Mutations in a nanobody designed against a Streptomyces RelE/ParE family toxin

The target was a Streptomyces type II toxin-antitoxin system RelE/ParE family toxin, or possibly one domain of it: MRRCRVVYDPVAEKAHDAMPPRIRRRFDEVLAGTLATDPYGHGSSPVGGERDRRDATVDDVIIRYYVSGSVSTVTVVRVIRAEL

The starting nanobody, numbered sequentially along its chain, was: QVQLQESGGGLVQAGGSLRLSCAASGTILKTNVTGWYRQAPGKEREFVATITTEGTLEYADSVKGRFTISRDNAKNTVYLQMNSLKPEDTAVYYCAVILLRRRRTLDVEDYWGQGTQVTVSS

Predicted starting complex, target first:
């Protein structure tokens, strides 16, 4: 699997920017090492029967994203931080 | 320039163990994400394990409980301890270092080792 570039739509970007900096850095590192190298793996699940519309948990953060295989791009459309 | 040297591959019986090593130049491993990936003949390269700069560990479901990634920052080396090996683990194992840059996109550069063959016989 070729490495995917990760981009954020405006809603997801706002949520990503709002993460505390240490948590965001760790999230970015986990995402880059796992999901970005294998966007259909690592516990990822299709949403609504659509192969390229997926949910995954990355470093205890739930994301919804699209995979655009022809341009090797993951587009994050929702970021939900799980806090206790 | 990032240089990665993998070692520790070989032929082993099913149920056996191997320890892979990835030595890198400089301080690259403690300041970047490092991971192990593998590719079996006729298959796509798959994620195996990663360790982040702060020590967060991630594993593929297929190796959880059997494989352990660790890092020795003094030696600038990352290890993959592989226990309870199965024929399905047969692959070329690659070490990779992933450099992240702060951008609107997650902009990454990665550097890959040459790979080390692991063969698990039944």
């Amino acid at each position: 699997m070729r490495r995917c570039r990760v981009v954020y739509d405006p809603v997801a970007e706002k949520a990503h920017d709002a993460m505390p900096p240490r948590i965001r850095r760790r999230f970015d590192e986990v995402l880059a090492g796992t999901l970005a190298t294998d966007p259909y793996g690592h516990g990822s699940s299709p949403v609504g029967g659509e192969r390229d519309r997926r949910d995954a948990t990355v470093d205890d953060v739930i994301i919804r994203y699209y995979v655009s295989g022809s341009v090797s791009t993951v587009t994050v459309v929702r970021v939900i931080r799980a806090e206790l | 320039q990032v240089q990665l040297q993998e070692s520790g591959g070989g032929l082993v019986q099913a149920g056996g163990s191997l320890r892979l090593s990835c030595a890198a130049s400089g301080t690259i491993l403690k300041t970047n994400v490092t991971g192990w990936y593998r590719q079996a003949p006729g298959k796509e390269r798959e994620f195996v394990a990663t360790i982040t700069t702060e020590g967060t560990l991630e594993y593929a479901d297929s190796v959880k409980g059997r494989f352990t990634i660790s890092r020795d920052n003094a030696k600038n080396t990352v290890y993959l301890q592989m226990n309870s090996l199965k024929p399905e683990d047969t692959a070329v194992y690659y070490c990779a270092v992933i450099l992240l840059r702060r951008r609107r996109t997650l902009d990454v550069e990665d550097y890959w080792g040459q790979g080390t063959q692991v063969t698990v016989s039944s």

Binding was never measured, and every structure and outcome described here is a computed prediction.

The first mutant changed binder threonine 105 to valine in CDR3 and was predicted to be neutral. Threonine had only grazed target Val6 and Val7, whereas valine, with a methyl in place of the hydroxyl, rested against Val7. That hydrophobic contact brought no clear gain, and the starting design remained the template, the best design so far and the basis for the next mutant.

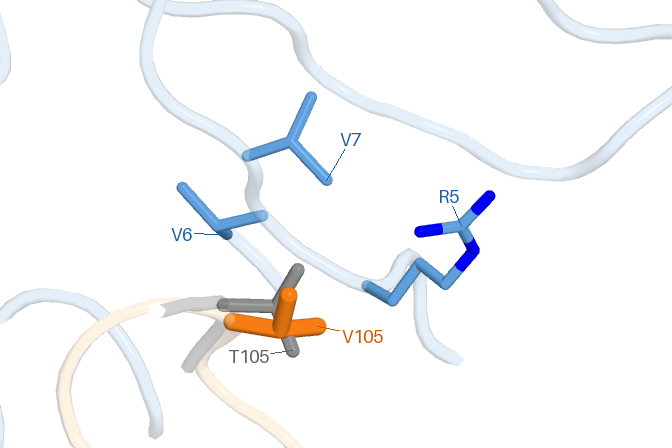
Binder threonine 105 to valine, with the old side chain in gray, the new one in orange, and target Arg5, Val6 and Val7 in blue. Dashes in these pictures mark polar contacts in a single prediction; the text counts only contacts that most of the models share.

Mutating threonine 50 to tyrosine in CDR2 and leucine 100 to tyrosine in CDR3 was strongly disfavored by the calculation. In the template, Thr50 lay against target Gly33, and Leu100 against target Asp28 and Glu29. The mutant could not be placed reliably and was dropped. A ring at position 50 may have been too bulky so near the target helix, but the two mutations were not separated.

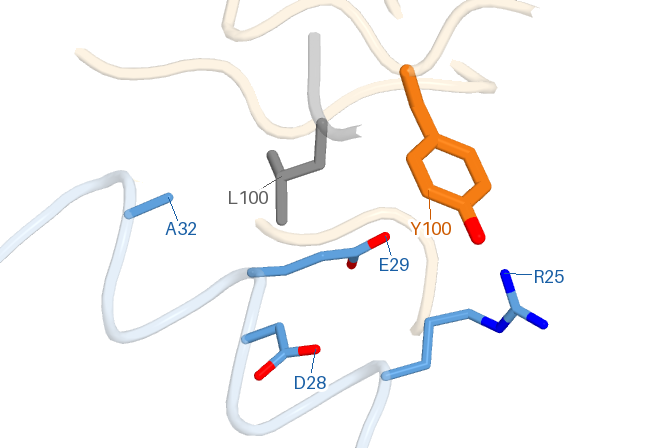
Binder leucine 100 to tyrosine, overlaid on the template's pose, with target Arg25, Asp28, Glu29 and Ala32.

A mutant combining glutamate 54 to aspartate in CDR2 with aspartate 107 to glutamate and aspartate 110 to isoleucine in CDR3 was computed to be highly favorable. Position 110 exchanged a salt bridge with target Arg3 for packing against target Arg2 and Thr37 and a backbone hydrogen bond with Arg2. The longer Glu107 formed a salt bridge with target Arg5, where aspartate had found no steady partner. Position 54 left target Arg22 and sat near the like charge of target Glu29.

The pose also shifted: binder Phe47 reached target Asp38 and binder Arg102 paired with target Asp28, while binder Glu58 lost its hydrogen bond to target His42. A better fit of CDR3 along the target's N-terminal strand may explain the gain, although no single mutation could be credited. All three entered the template.

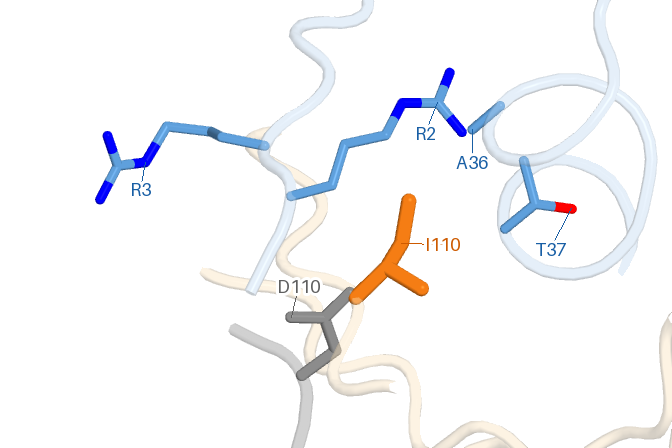
Binder aspartate 110 to isoleucine, with target Arg2, Arg3, Ala36 and Thr37.

Changing arginine 102 to valine, threonine 105 to leucine and glutamate 109 to glutamine, all in CDR3, was predicted to be deleterious. The salt bridges from Arg102 to target Asp28 and from Glu109 to target Arg3 gave way to glancing contacts. Leu105 still met target Val7 but no longer Arg5. Lost charge pairing was a plausible cause, and the template was kept.

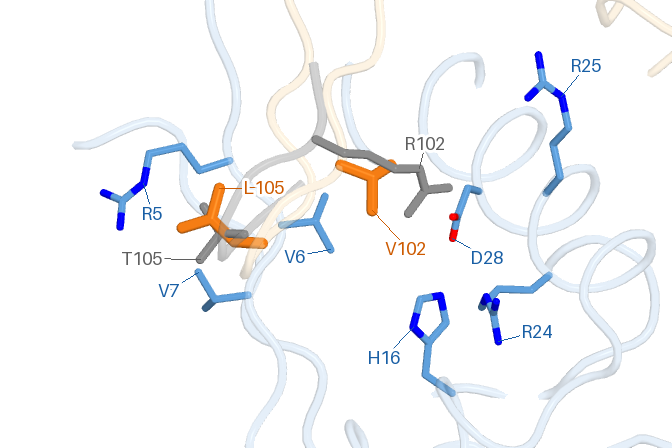
Binder threonine 105 to leucine and arginine 102 to valine, with target residues including Arg5, Val7 and Asp28.

Leucine 100 to tyrosine, paired with valine 108 to phenylalanine in CDR3, was predicted to be neutral. Tyr100 only brushed target Asp28, Glu29 and Ala32, which leucine had covered. Like valine, Phe108 made a backbone hydrogen bond with target Cys4 and lay against Cys4, Ala32 and Ala36, suggesting room for a larger hydrophobic group. Binder Arg102 lost its salt bridge at no net cost, so that pair appeared dispensable. Neither mutation was retained.

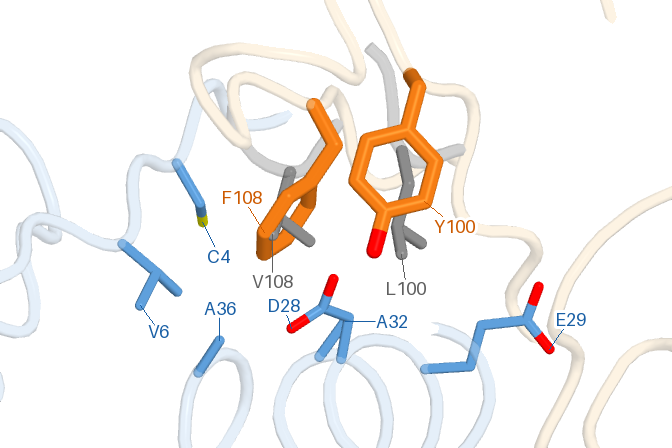
Binder valine 108 to phenylalanine and leucine 100 to tyrosine, with target Cys4, Val6, Asp28, Glu29, Ala32 and Ala36.

The calculation strongly disfavored isoleucine 98 to aspartate, a single mutation in CDR3. Isoleucine had sat against target Ala32 and Thr37, and with aspartate no dependable pose emerged. Burying a carboxylate against this uncharged patch would probably cost hydration without supplying a partner. Ile98 stayed.

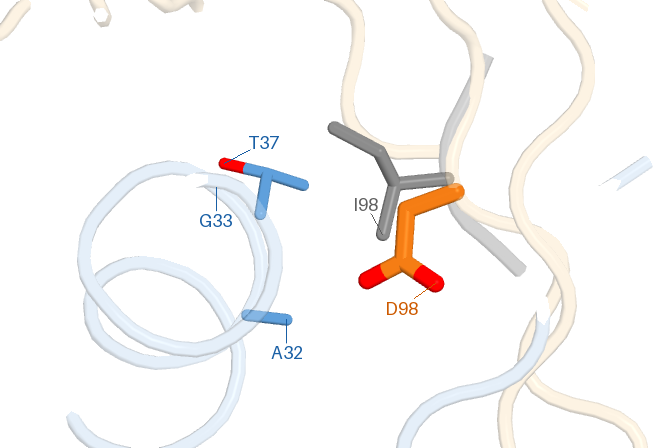
Binder isoleucine 98 to aspartate, overlaid on the template's pose, with target Ala32, Gly33 and Thr37.

Together, leucine 100 to phenylalanine, leucine 106 to serine and tyrosine 111 to phenylalanine in CDR3 were computed to be neutral. Phe100 covered the same helix residues as leucine, and Phe111 met target Met1 without needing a hydroxyl. Ser106 still touched target Val6 but lost the backbone hydrogen bond to it and the contact with target Asp28. The binder's Arg102 salt bridge again disappeared without a net penalty. The template was unchanged.

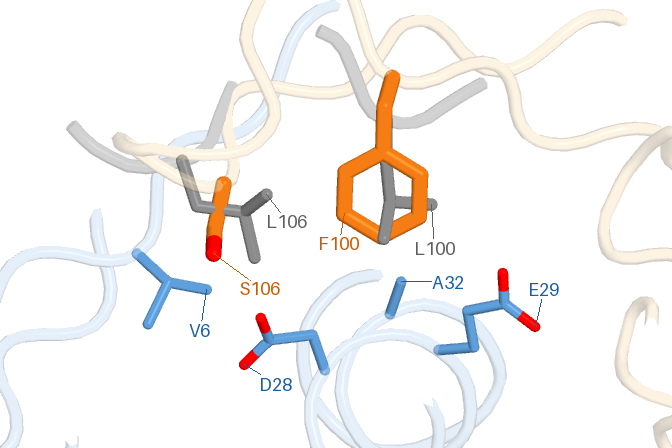
Binder leucine 106 to serine and leucine 100 to phenylalanine, with target Val6, Asp28, Glu29 and Ala32.

Valine 33 to asparagine in CDR1, combined with leucine 100 to tyrosine and leucine 106 to glutamine, was predicted to be highly deleterious. The binder took a different pose, in which the backbone of position 106 paired with target Tyr8 instead of Val6. Asn33 hydrogen bonded to target Glu29, where valine had packed, and Tyr100 kept only target Asp28. Since tyrosine had been tolerated once, the new amides may have displaced the binder, but neither was tested alone. The mutant was discarded.

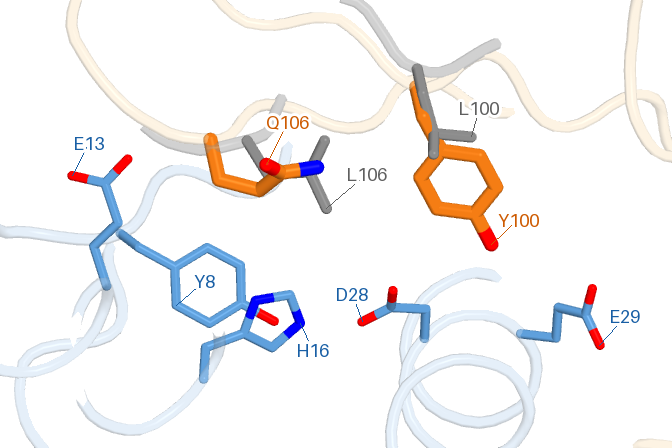
Binder leucine 106 to glutamine and leucine 100 to tyrosine, with the template overlaid on the new pose near target Tyr8, Glu13, His16, Asp28 and Glu29.

Mutating binder threonine 34 to methionine in CDR1 was neither favored nor disfavored by the calculation. Neither side chain made lasting contact with the target, which probably explained the indifference, although a little packing was lost elsewhere. Threonine was kept.

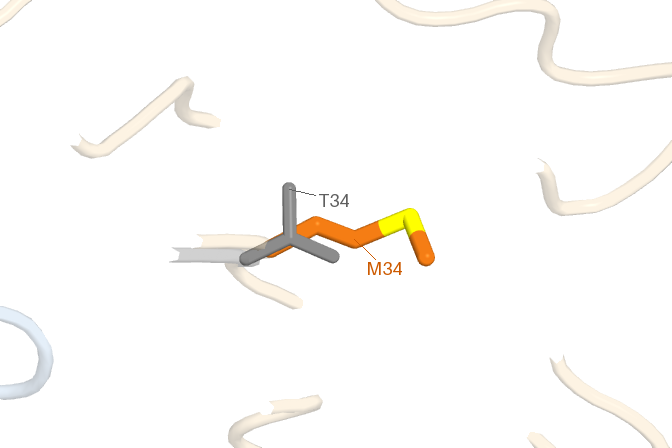
Binder threonine 34 to methionine, with no target residue near enough to be drawn.

The pair of threonine 53 to alanine in CDR2 and glutamate 109 to glutamine was computed to be unfavorable. Ala53 preserved a backbone hydrogen bond to target Glu29 but lacked threonine's side-chain hydrogen bond and packing there. Gln109 stayed against target Met1 but could not form the salt bridge with target Arg3. Either loss could have been responsible, and both original residues remained.

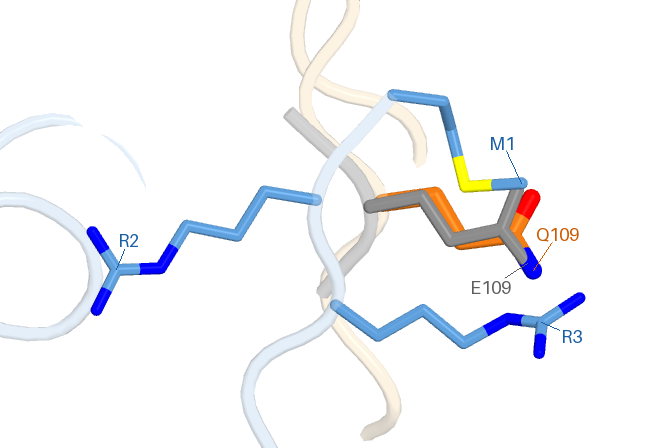
Binder glutamate 109 to glutamine, with target Met1, Arg2 and Arg3.

On its own, glutamate 58 to lysine in CDR2 was predicted to be beneficial. Glutamate had rested on target Val30 with its negative charge close to target Asp59. Lysine kept the Val30 contact, lay against Asp59 and formed a salt bridge with it. Turning repulsion into attraction apparently outweighed the contacts lost between binder Phe47 and target Asp38 and between binder Thr50 and target Gly33. Lys58 joined the template.

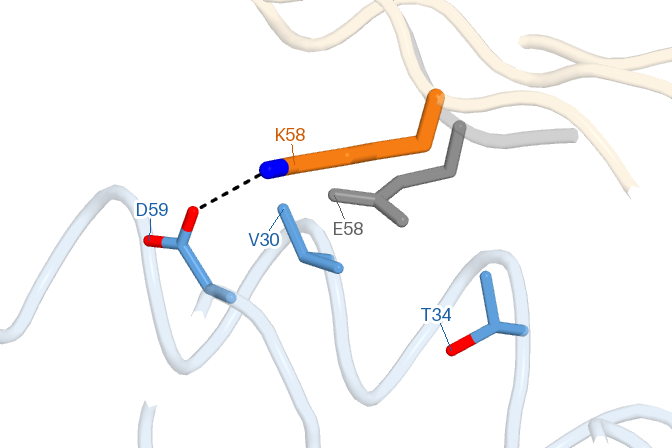
Binder glutamate 58 to lysine, with target Val30, Thr34 and Asp59.

Arginine 102 to tyrosine with valine 108 to isoleucine was favored by the calculation. Tyr102 replaced the salt bridge to target Asp28 with a hydrogen bond and packing. Ile108 kept valine's contacts with target Cys4, Ala32 and Ala36, perhaps filling that nonpolar patch more snugly. Binder Thr50 also regained target Gly33, and framework Trp112 reached target Thr37. The gain could not be assigned to either mutation, and both were carried forward.

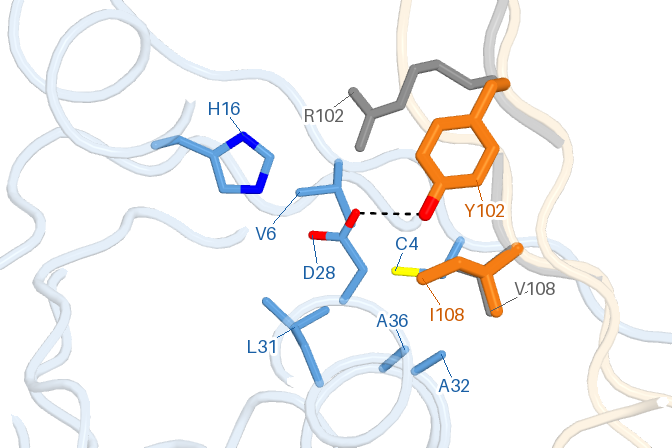
Binder valine 108 to isoleucine and arginine 102 to tyrosine, with target residues including Cys4, Asp28, Ala32 and Ala36.

A mutant carrying asparagine 32 to histidine in CDR1, isoleucine 98 to histidine and glutamate 109 to lysine was computed to be highly unfavorable. Binder position 32 had no stable contact before or after. His98 kept the packing against target Ala32 and Gly33 and added a hydrogen bond to the Ala32 backbone, but brought a polar ring to a nonpolar site. Lys109 put a positive charge beside target Arg3, where the salt bridge had been. These latter two changes were the likelier causes, and the template stood.

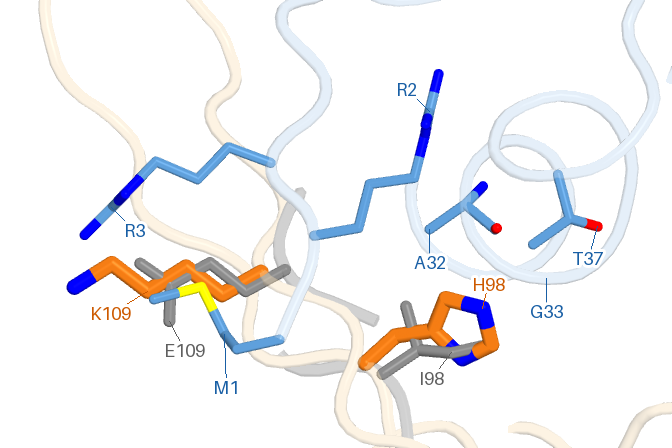
Binder isoleucine 98 to histidine and glutamate 109 to lysine, with target Met1, Arg2, Arg3, Ala32, Gly33 and Thr37.

Leucine 100 to valine was predicted to be deleterious. Leucine had spanned target Asp28, Glu29 and Ala32, whereas the shorter valine scarcely reached Ala32. Looser packing may have contributed, but a loosely fitting tyrosine had been tolerated in an earlier template, so valine's branching next to the backbone may also have mattered. Leucine was retained.

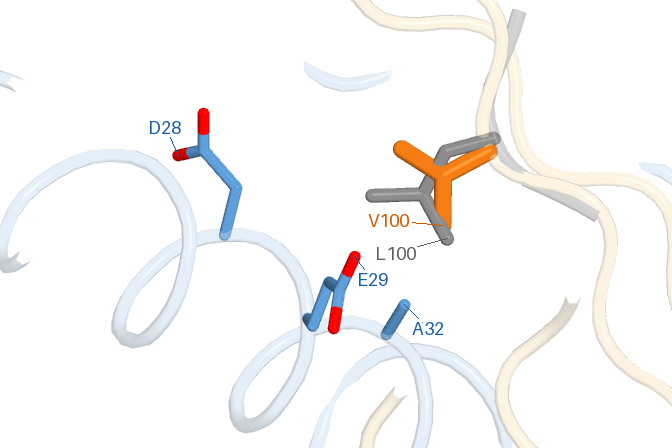
Binder leucine 100 to valine, with target Asp28, Glu29 and Ala32.

Combining leucine 100 to isoleucine with tyrosine 102 to histidine was disfavored by the calculation. Ile100, branched like valine, held target Glu29 and Ala32 but not Asp28, and His102 no longer engaged the target steadily. Both positions thus released target Asp28, a possible reason for the decline, while binder Arg103 came near the like charge of target Arg25. Neither mutation was adopted.

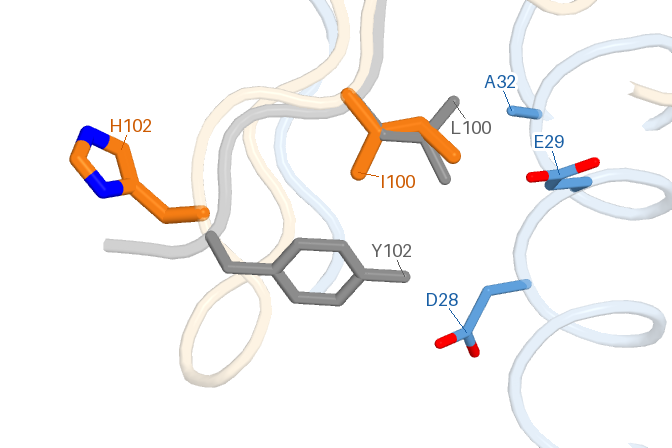
Binder leucine 100 to isoleucine and tyrosine 102 to histidine, with target Asp28, Glu29 and Ala32.

Changing leucine 100 to lysine was predicted to be strongly deleterious. Lysine formed a salt bridge with target Glu29 and still touched Ala32, yet binder positions 100, 102 and 106 all lost their packing against target Asp28. The new ion pair probably could not repay the cost of partly burying a charge and loosening its neighbors. The template kept leucine.

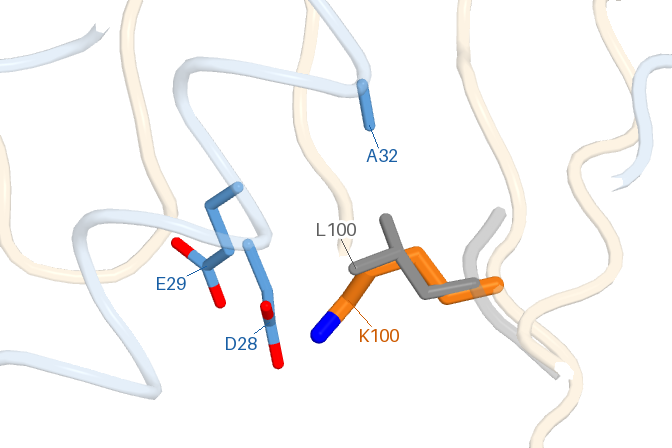
Binder leucine 100 to lysine, with target Asp28, Glu29 and Ala32.

The best design overall carried the new residues Asp54, Lys58, Tyr102, Glu107, Ile108 and Ile110. It was computed to be far more favorable than the start, with a confidently predicted interface, and its sequence was: QVQLQESGGGLVQAGGSLRLSCAASGTILKTNVTGWYRQAPGKEREFVATITTDGTLKYADSVKGRFTISRDNAKNTVYLQMNSLKPEDTAVYYCAVILLRYRRTLEIEIYWGQGTQVTVSS

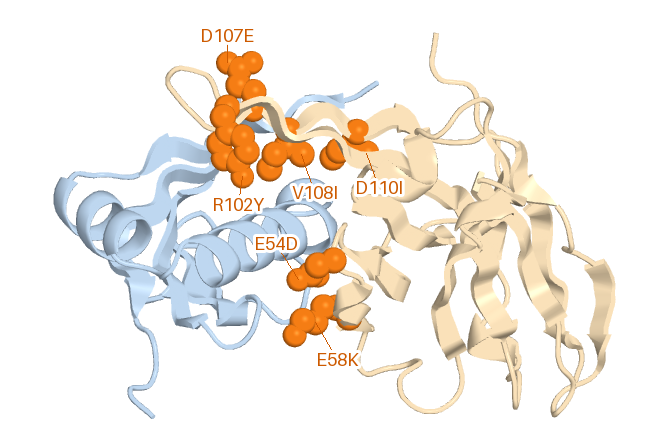
The whole final complex, with the target in pale blue, the binder in pale orange and the side chains that differ from the start as orange spheres.

The predictions favored a binder that covered the target helix from Asp28 to Thr37 while pairing the backbone of CDR3 positions 106, 108 and 110 with target Val6, Cys4 and Arg2. Single mutations gave the firmest guidance: hydrophobic isoleucine at binder position 98, leucine at 100 and a positive lysine at 58 opposite target Asp59. Combined mutations supported, less directly, isoleucine at binder positions 108 and 110, tyrosine at 102 against target Asp28, threonine at 53 against target Glu29 and glutamate at 109 opposite target Arg3. Framework Tyr37 and Phe47 also contacted the helix but were never varied.

The predictions argued against aspartate at binder position 98 and against valine or lysine at 100, despite the acidic target residues nearby. More tentatively, they disfavored a bulky ring at binder position 50, amides at 33 and 106 together, and removal or reversal of the negative charge at 109.